User: How does a nanobody grip a surface where exposed hydrophobic side chains sit among charges of both signs? The target is a PadR N-terminal domain-containing transcription regulator from Actinomycetes.

Target: MDTPLREPTFLILTALAAQPMHGYGLIGEVAALSDNRVSLRPGTLYGALDRLVDAGLVEVDREEVVDGRLRRYYRLSPGGETTLRTETERLRRNVEAATTRLSKRPRAALPTTPRTAGGLA

Starting nanobody: QVQLQESGGGLVQAGGSLRLSCAASGSTSRIELTGWYRQAPGKEREFVAAISKRGLIRYADSVKGRFTISRDNAKNTVYLQMNSLKPEDTAVYYCAVQTKYSFEPDYWGQGTQVTVSS

Predicted starting complex, target first:
């Protein structure tokens, strides 16, 4: 598996690594994990989940009816866990490489926030 | 998009039976749950029974043992067999479906009146 995961897919697998989750819970957890950079619509989420199930990375864990609503729970499969671990290691190495090179750059003085209104128009 | 047509409502005496039908058309392959819900005057709509695409069946406690939900996939129709009817079953009965793209029932029928006289 040499193709990097797209960020929403990575976040879905990461959310499921903690516990099985239903779709509404996954939207919330993906948003939380990404500091709200990734906000999935239900259709986009379920499309991604369908592809992940077809690829064998995610499985349906169970279904239940609560208050007249269907809740389908998904879980990370063994293949999904392997894929996530591999991608995590690849990302870790990329972060390490960037951090090393950034730490060697010359540092510029940081901007200072004015404390008073003195001297300005 | 899904369209729902309910039928089978009417007036029946206590102890009697009715069979409701909910025929679905349109994008029916996307249906994940079909349910029956009811609303009596002055009350909130309440869950009655549901059947999922994979065959999971659930009933409200108030109807268990008296009502049976079933499905005919060839006709895209879900049935609610209501036996041993009581006056408190009097309500407008709605069919609704939950599609793959929704966290709750997202297409509703217009409802059919069921009236149970004592």
């Amino acid at each position: 598996m040499d193709t990097p995961l797209r960020e929403p897919t990575f976040l879905i697998l990461t959310a499921l690594a903690a516990q099985p989750m239903h779709g509404y819970g996954l939207i919330g957890e993906v948003a939380a994990l990404s500091d709200n950079r990734v906000s999935l619509r239900p259709g986009t989420l379920y499309g991604a989940l369908d592809r992940l199930v077809d690829a064998g990375l995610v499985e349906v864990d169970r279904e239940e009816v609560v208050d007249g609503r269907l809740r389908r729970y998904y879980r990370l499969s063994p293949g999904g866990e392997t894929t996530l671990r591999t991608e995590t290691e690849r990302l870790r190495r990329n972060v390490e490489a960037a951090t090393t090179r950034l730490s060697k750059r010359p540092r510029a003085a940081l901007p200072t926030t004015p404390r008073t209104a003195g001297g300005l128009a | 998009q899904v369209q729902l047509q309910e039928s089978g409502g009417g007036l029946v005496q206590a102890g009697g039976s009715l069979r409701l039908s909910c025929a679905a058309s349109g994008s029916t392959s996307r249906i994940e749950l079909t349910g029956w819900y009811r609303q009596a005057p002055g009350k909130e709509r309440e869950f009655v029974a549901a059947i999922s695409k994979r065959g999971l069946i659930r009933y409200a406690d108030s109807v268990k043992g008296r009502f049976t939900i079933s499905r005919d996939n060839a006709k895209n129709t879900v049935y609610l067999q209501m036996n041993s009817l009581k006056p408190e079953d009097t309500a407008v009965y709605y069919c609704a479906v939950q599609t793959k793209y929704s966290f709750e029932p997202d297409y509703w029928g217009q409802g059919t009146q069921v009236t149970v006289s004592s």

Expert: It has to cover greasy patches without burying unpartnered charges. The target's helices present Y24, I27, Y46 and D50, while its strands present E63, V65, R69, L70 and R72. Numbering is sequential along each chain, rather than by an antibody scheme. Every structure and outcome here is computed, with no binding measured. Each variant is compared with the parent sequence, meaning the best design so far.

User: Do the binder mutations L33Y and L56F weaken or strengthen binding?

Expert: They weaken predicted binding greatly. In the parent, CDR1's L33 rests against target R69 and L70, and CDR2's L56 against target E63, E64 and V65. The variant has no reliable docked structure. The rings may crowd the strands, but either mutation could be responsible.

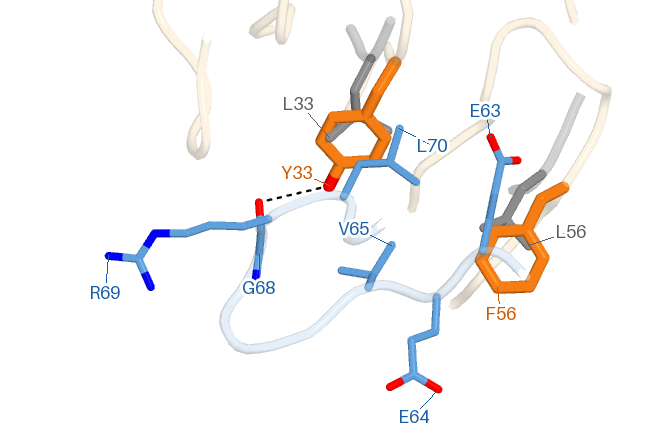
L33Y and L56F beside target E63, V65, R69 and L70, with old side chains gray, new ones orange and target residues blue. Throughout, dashed lines are the polar contacts of just the one model drawn; the discussion ignores those that don't recur across predictions.

User: Are S52W and R54H, both in CDR2, tolerated without loss of affinity?

Expert: No, much predicted affinity is lost. S52 only grazes target E63 and L70, while R54 forms a salt bridge with E63. The variant cannot be placed with confidence. Tryptophan may not fit where serine does, and a mostly neutral histidine is unlikely to keep the bridge.

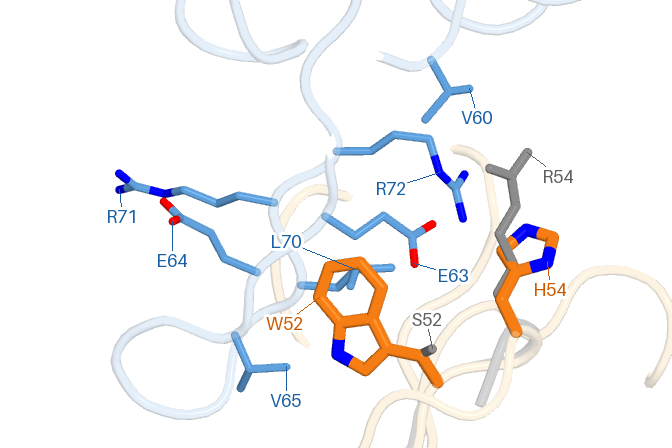
S52W and R54H overlaid on the parent's pose, near target E63, L70 and R72.

User: For S102W with F103S in CDR3, which way does binding move?

Expert: Sharply downward in the prediction. S102 just brushes target Y46, but F103 nestles among target G23, Y24, I27, P42 and Y46. No dependable pose emerges, suggesting that a ring at the neighboring position cannot replace the one in this hydrophobic pocket.

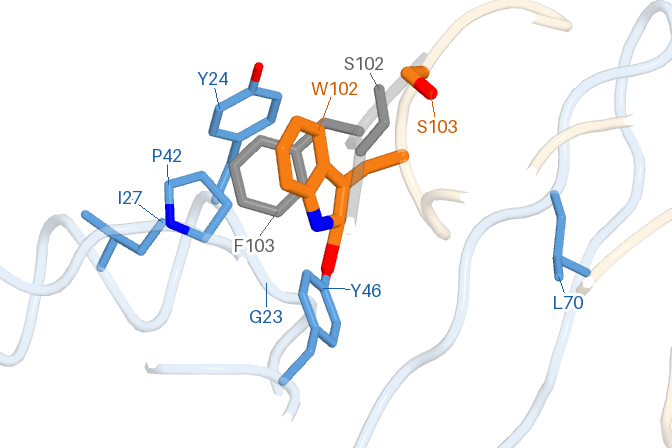
S102W and F103S with target Y24, I27, P42 and Y46.

User: Should I expect K100T and E104W to leave binding intact, or change it?

Expert: Expect a change for the worse. These CDR3 residues form salt bridges, K100 with target D50 and E104 with target R69. Both bridges disappear: T100 hardly reaches target Y46, and W104 lies against target Y24. The new packing apparently does not repay the lost charge pairs.

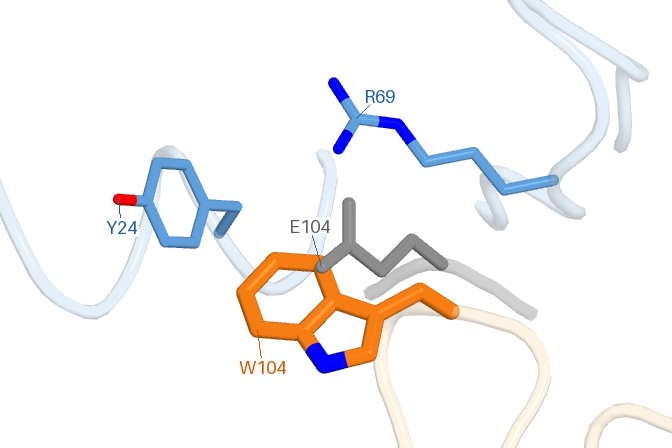
E104W with target Y24 and R69.

User: If we make E32Q and L56F, do we lose affinity?

Expert: Yes, predicted affinity falls steeply. CDR1's E32 pairs with target R72, though it also sits near the like charge of target E63. Glutamine removes the charge behind both effects, and the complex becomes too uncertain to read. L56F now appears in two such variants, casting suspicion on a ring against the target's E63 to V65 stretch.

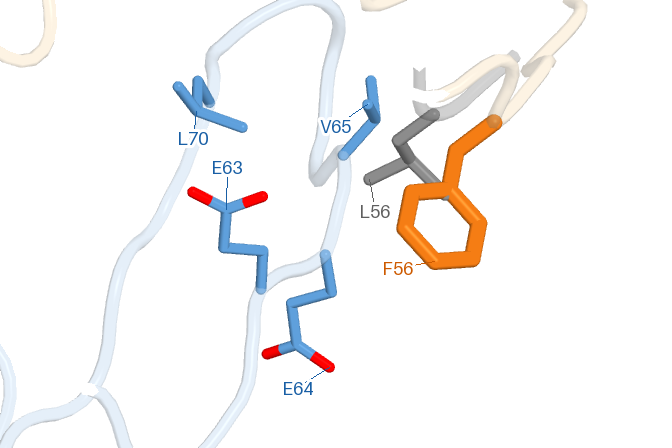
L56F with target E63, E64, V65 and L70.

User: Do R54L and L56T weaken or strengthen binding?

Expert: They strengthen predicted binding, and this variant becomes the parent sequence. L54 gives up arginine's salt bridge with target E63 but packs against target V60, E63 and R72. T56 covers less of the strand than leucine but hydrogen-bonds to E63, as binder S52 now does too. Framework F47 reaches target V65, and binder E32 is no longer close to E63. Hydroxyls seem to satisfy that carboxylate while leucine covers the nonpolar surface beside it, though the credit belongs to the pair.

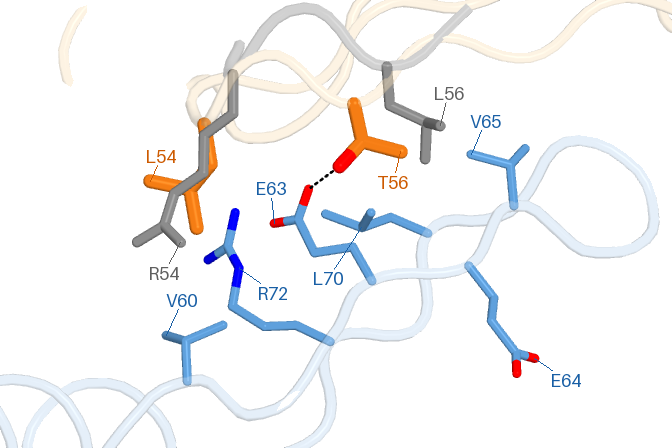
R54L and L56T with target V60, E63, V65 and R72.

User: Are L54R and E104D tolerated without loss of affinity?

Expert: No, modelled affinity drops. R54 regains its bridge to target E63 and still touches V60, but brings positive charge near target R72. The shorter D104 keeps its bridge to target R69 while losing the packing against it. Repulsion, lost packing or both could explain the drop.

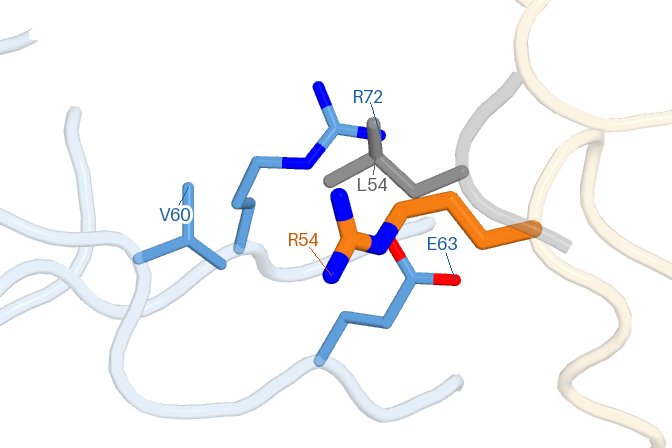
L54R with target V60, E63 and R72.

User: Which direction does binding take with L54G and E104T?

Expert: Downward: predicted binding deteriorates. G54 loses leucine's contact with target V60 and R72 and scarcely meets E63, and binder T56 stops packing on E63. T104 only skims target R69, with no salt bridge. Both substitutions probably leave too little side chain to engage the strands.

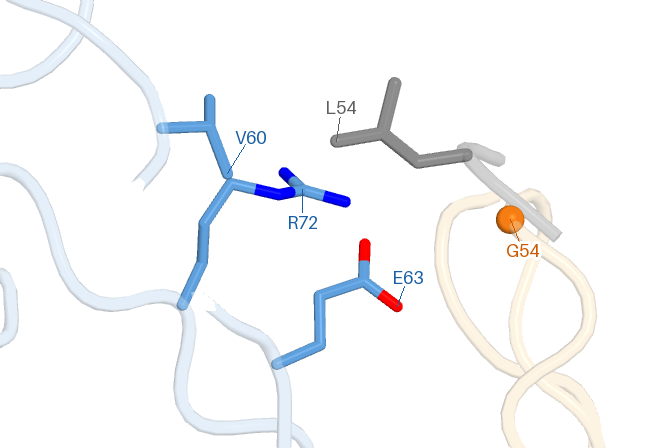
L54G with target V60, E63 and R72.

User: Should I expect E32Q and R58L to leave binding intact?

Expert: No, expect it to worsen. Q32 holds target R72 by a hydrogen bond in place of a salt bridge. In CDR2, L58 keeps arginine's contact with target V65 and adds E64. Binder P105 gains packing on target G68 and R69, but F47 leaves G68 and K100 loses its bridge to target D50. The lost charge pairs plausibly outweigh the added packing.

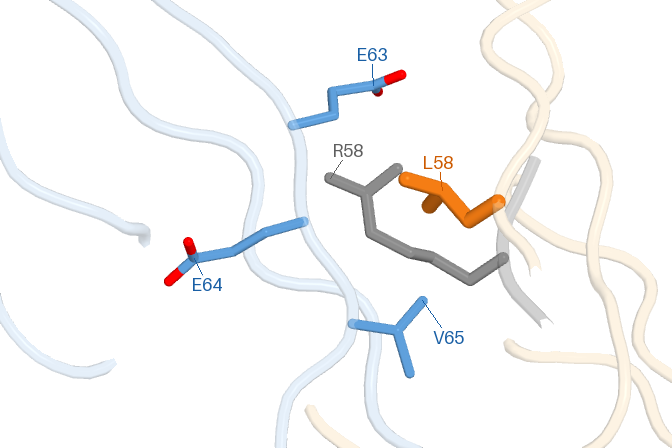
R58L with target E63, E64 and V65.

User: If we make E32R and R58K, do we lose affinity?

Expert: Yes, predicted affinity falls a long way. K58 still rests on target V65, but R32 puts a positive charge beside target R72 and pairs with target D50, which binder K100 no longer bridges. Binder Y37 and Q98 also lose packing on target G68 and L70, respectively. The charge reversal is the likelier cause.

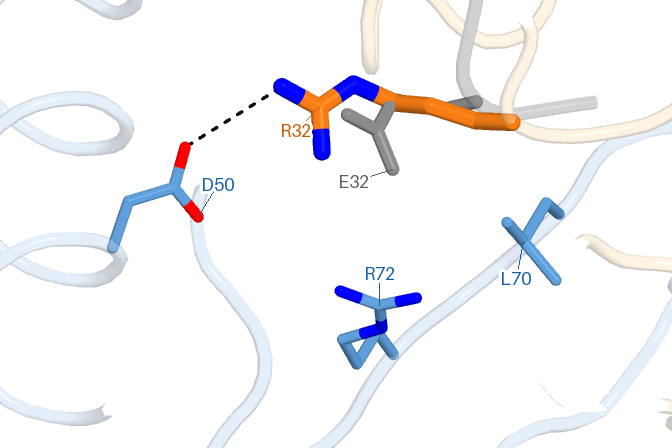
E32R with target D50, L70 and R72.

User: Do T56L and F103I weaken or strengthen binding?

Expert: They weaken it in the prediction. L56 packs on target E63 and E64 but cannot make threonine's hydrogen bond. I103 touches only Y24 in the target pocket that phenylalanine spans. Hydrophobicity alone seems insufficient there, and reach and shape probably matter.

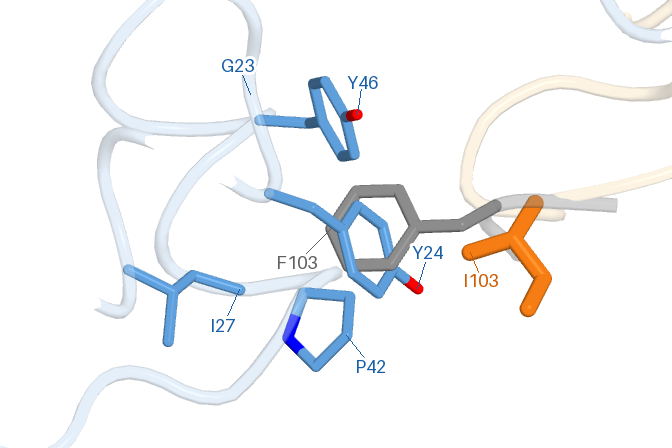
F103I with target G23, Y24, I27, P42 and Y46.

User: Are L33Y and K100R tolerated without loss of affinity?

Expert: Yes, predicted affinity is about unchanged, and the parent sequence stays. L33 here touches target L70, whereas Y33 also reaches V65 and R69 and hydrogen-bonds to the G68 backbone. R100 keeps lysine's packing on target Y46 and bridge to D50, adding a backbone hydrogen bond with G43. It is unclear why the extra contacts bring no gain. Tyrosine can evidently fit at 33, which points further toward L56F as the earlier problem.

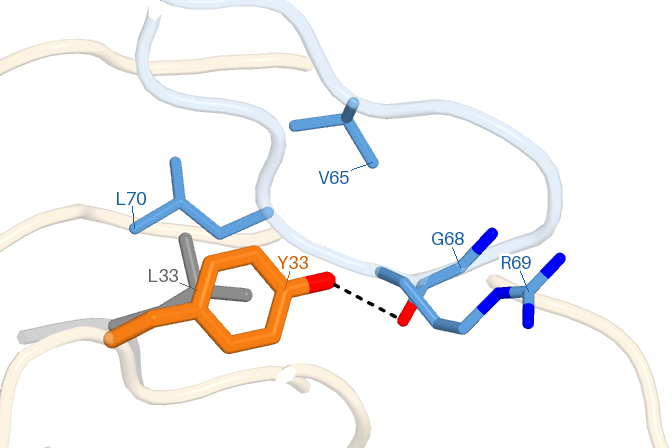
L33Y with target V65, G68, R69 and L70.

User: For E32T with F103M, which way does binding move?

Expert: Far downward, as modelled. M103 touches the same target pocket residues as phenylalanine, but T32 loses the bridge to target R72 and makes only glancing contact with it and L70. Binder L54 also comes away from target V60 and R72. That suggests damage around R72, although a flexible methionine may also fill the pocket less well.

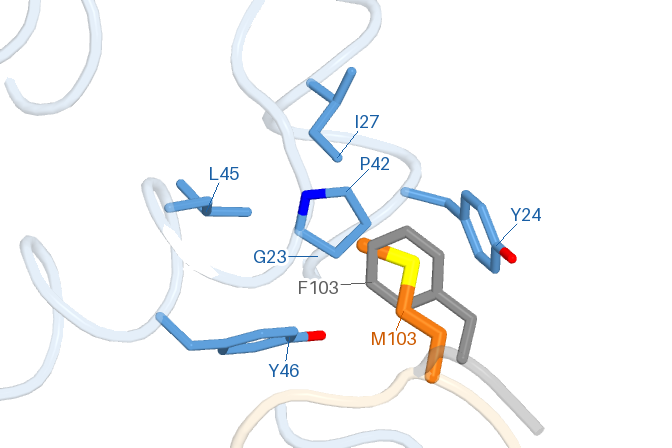
F103M with target G23, Y24, I27, P42 and Y46.

User: Should I expect Q98E and Y101D, in CDR3, to leave binding intact or change it?

Expert: Expect a change for the better, and both mutations join the parent sequence. E98 keeps glutamine's packing on target L70 and its hydrogen bond to that residue's backbone. D101 only brushes target P42 and G43, where tyrosine packs on G43. Binder E32 gains contact with target Y46 and L33 with target V65, while Y37 loses packing on G68. These shifts do not clearly explain the gain. Added negative charge may suit the target's arginines, but neither new acid forms a salt bridge.

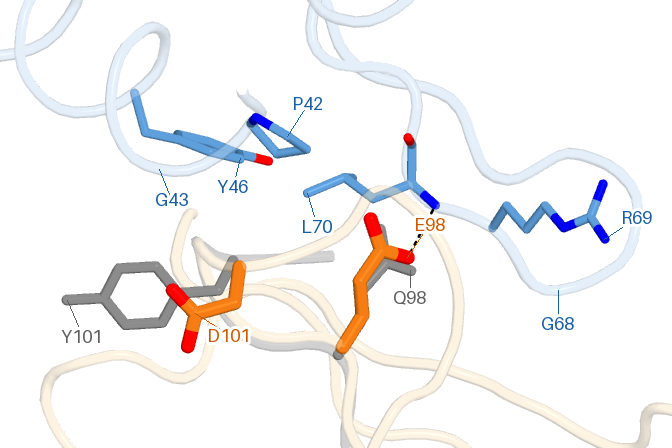
Q98E and Y101D with target P42, G43, R69 and L70.

User: If we make K100W and F103L, do we lose affinity?

Expert: Yes, the predicted loss is large. The parent's K100 bridges target D50, lies against Y46 and makes a backbone hydrogen bond with G43. Tryptophan cannot supply that charge, and leucine is smaller than the ring in the pocket. With no trustworthy pose, their effects cannot be separated.

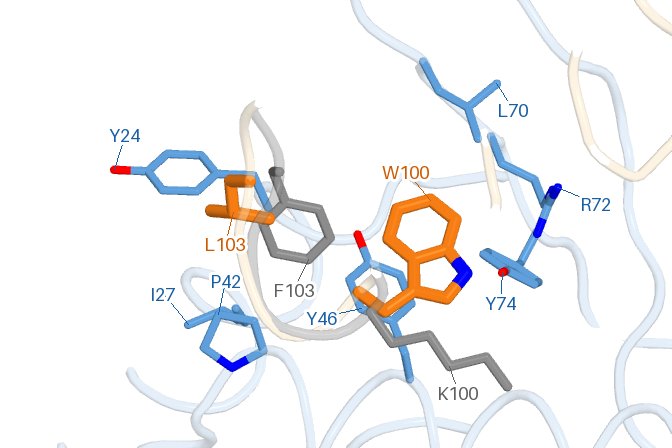
K100W and F103L with target Y24, I27, P42 and Y46.

User: Do E32Q and L54I weaken or strengthen binding?

Expert: They weaken predicted binding. Q32 again reduces the salt bridge with target R72 to a hydrogen bond, and it loses contact with target Y46. I54 touches target E63 but misses V60 and R72, perhaps because isoleucine branches closer to the backbone than leucine.

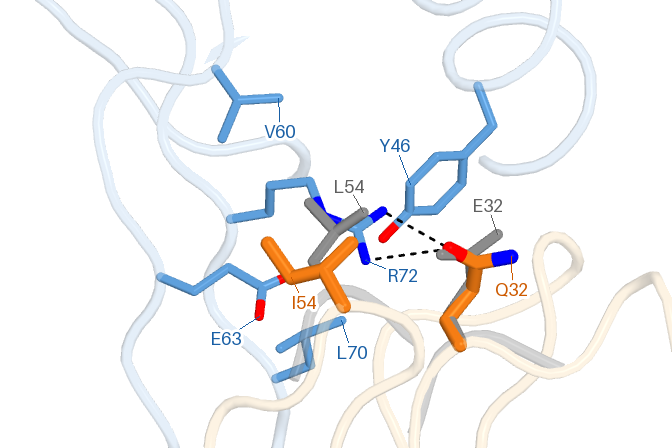
E32Q and L54I with target Y46, V60, E63 and R72.

User: Are L54P and D101S tolerated without loss of affinity?

Expert: No, computed affinity drops heavily, and the docking is unreliable. D101 has little direct contact to lose, whereas L54 covers target V60, E63 and R72. Proline could both forfeit that packing and distort CDR2, though the lost charge at 101 may contribute.

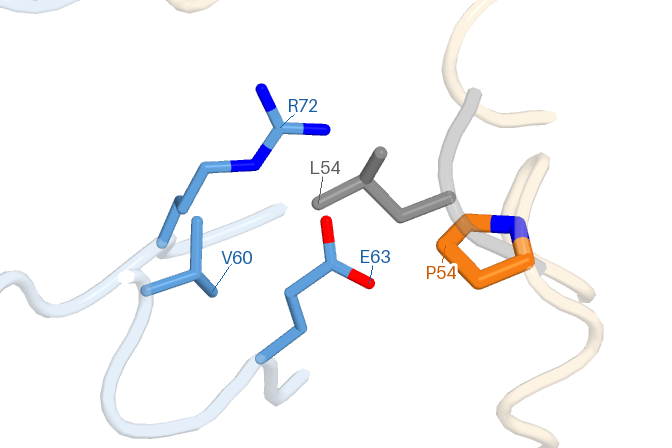
L54P with target V60, E63 and R72.

User: Which direction does binding take with L54G and D101R?

Expert: Steeply downward in the prediction, with no credible pose. Glycine removes leucine's packing on the target strands, and arginine reverses the charge near target P42 and G43. The earlier L54G variant still docks, so D101R may add harm, but the parents and accompanying mutations differ.

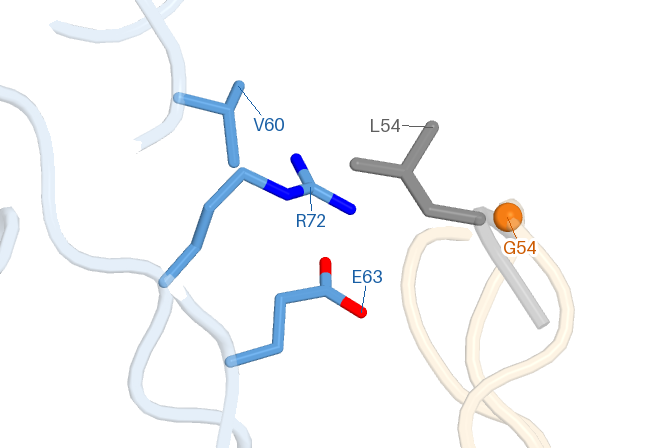
L54G overlaid on the parent's pose, near target V60, E63 and R72.

User: Should I expect T56Y and F103T to leave binding intact?

Expert: No, expect it to become much worse. Tyrosine replaces the small hydroxyl side chain bonded to target E63, and threonine is probably too small and polar for the target pocket around Y24 and Y46. The binder's position is left uncertain, as with the other variants carrying a ring at 56.

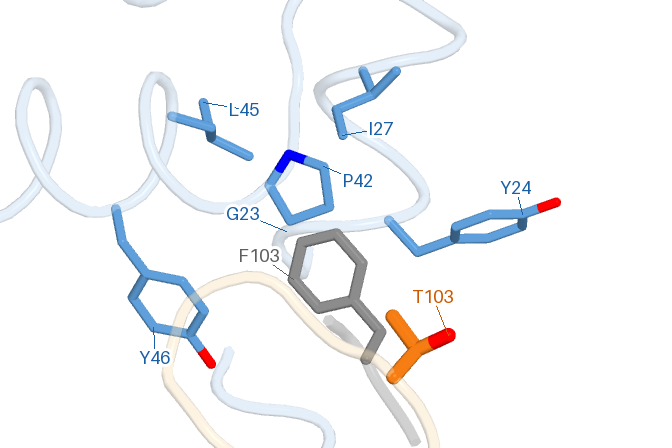
F103T overlaid on the parent's pose, near target Y24, I27, P42 and Y46.

User: Which design comes out best, and what does this target want?

Expert: The best carries R54L, L56T, Q98E and Y101D. It is predicted to bind better than the start, with a confidently modelled interface.

Final nanobody: QVQLQESGGGLVQAGGSLRLSCAASGSTSRIELTGWYRQAPGKEREFVAAISKLGTIRYADSVKGRFTISRDNAKNTVYLQMNSLKPEDTAVYYCAVETKDSFEPDYWGQGTQVTVSS

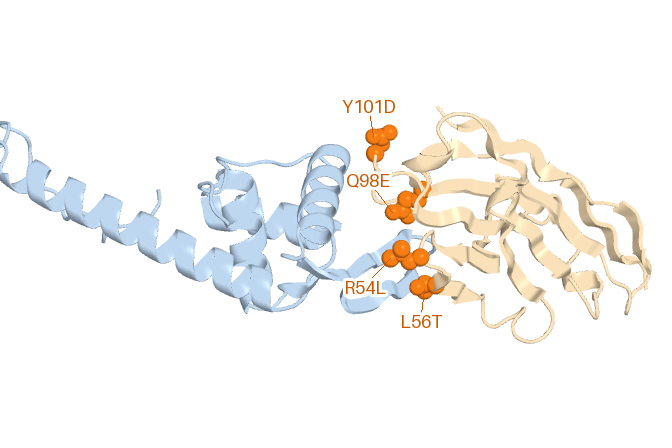
The final complex, with the target pale blue, the binder pale orange and side chains that differ from the start as orange spheres.

On the target's helices, the predictions favor phenylalanine at binder position 103, filling the pocket of G23, Y24, I27, P42 and Y46, and a lysine or arginine at 100 to pair with target D50. On the strands, they favor glutamates at binder 32 and 104, facing target R72 and R69, leucine at 54 across target V60, E63 and R72, and small hydroxyl side chains at 52 and 56 for target E63.

Binder L33, F47 and R58 cover target V65, with room for tyrosine at 33, while binder Y37 and E98 hydrogen-bond to the target backbone at G68 and L70. Acids at 98 and 101 are favored together, for reasons that remain uncertain.

The predictions argue against rings at 52 or 56, replacing F103, shortening or stiffening L54, removing the charge pairs, and placing positive charge beside target R72. Because every variant changes two residues, these preferences are inferred from patterns rather than from isolated mutations.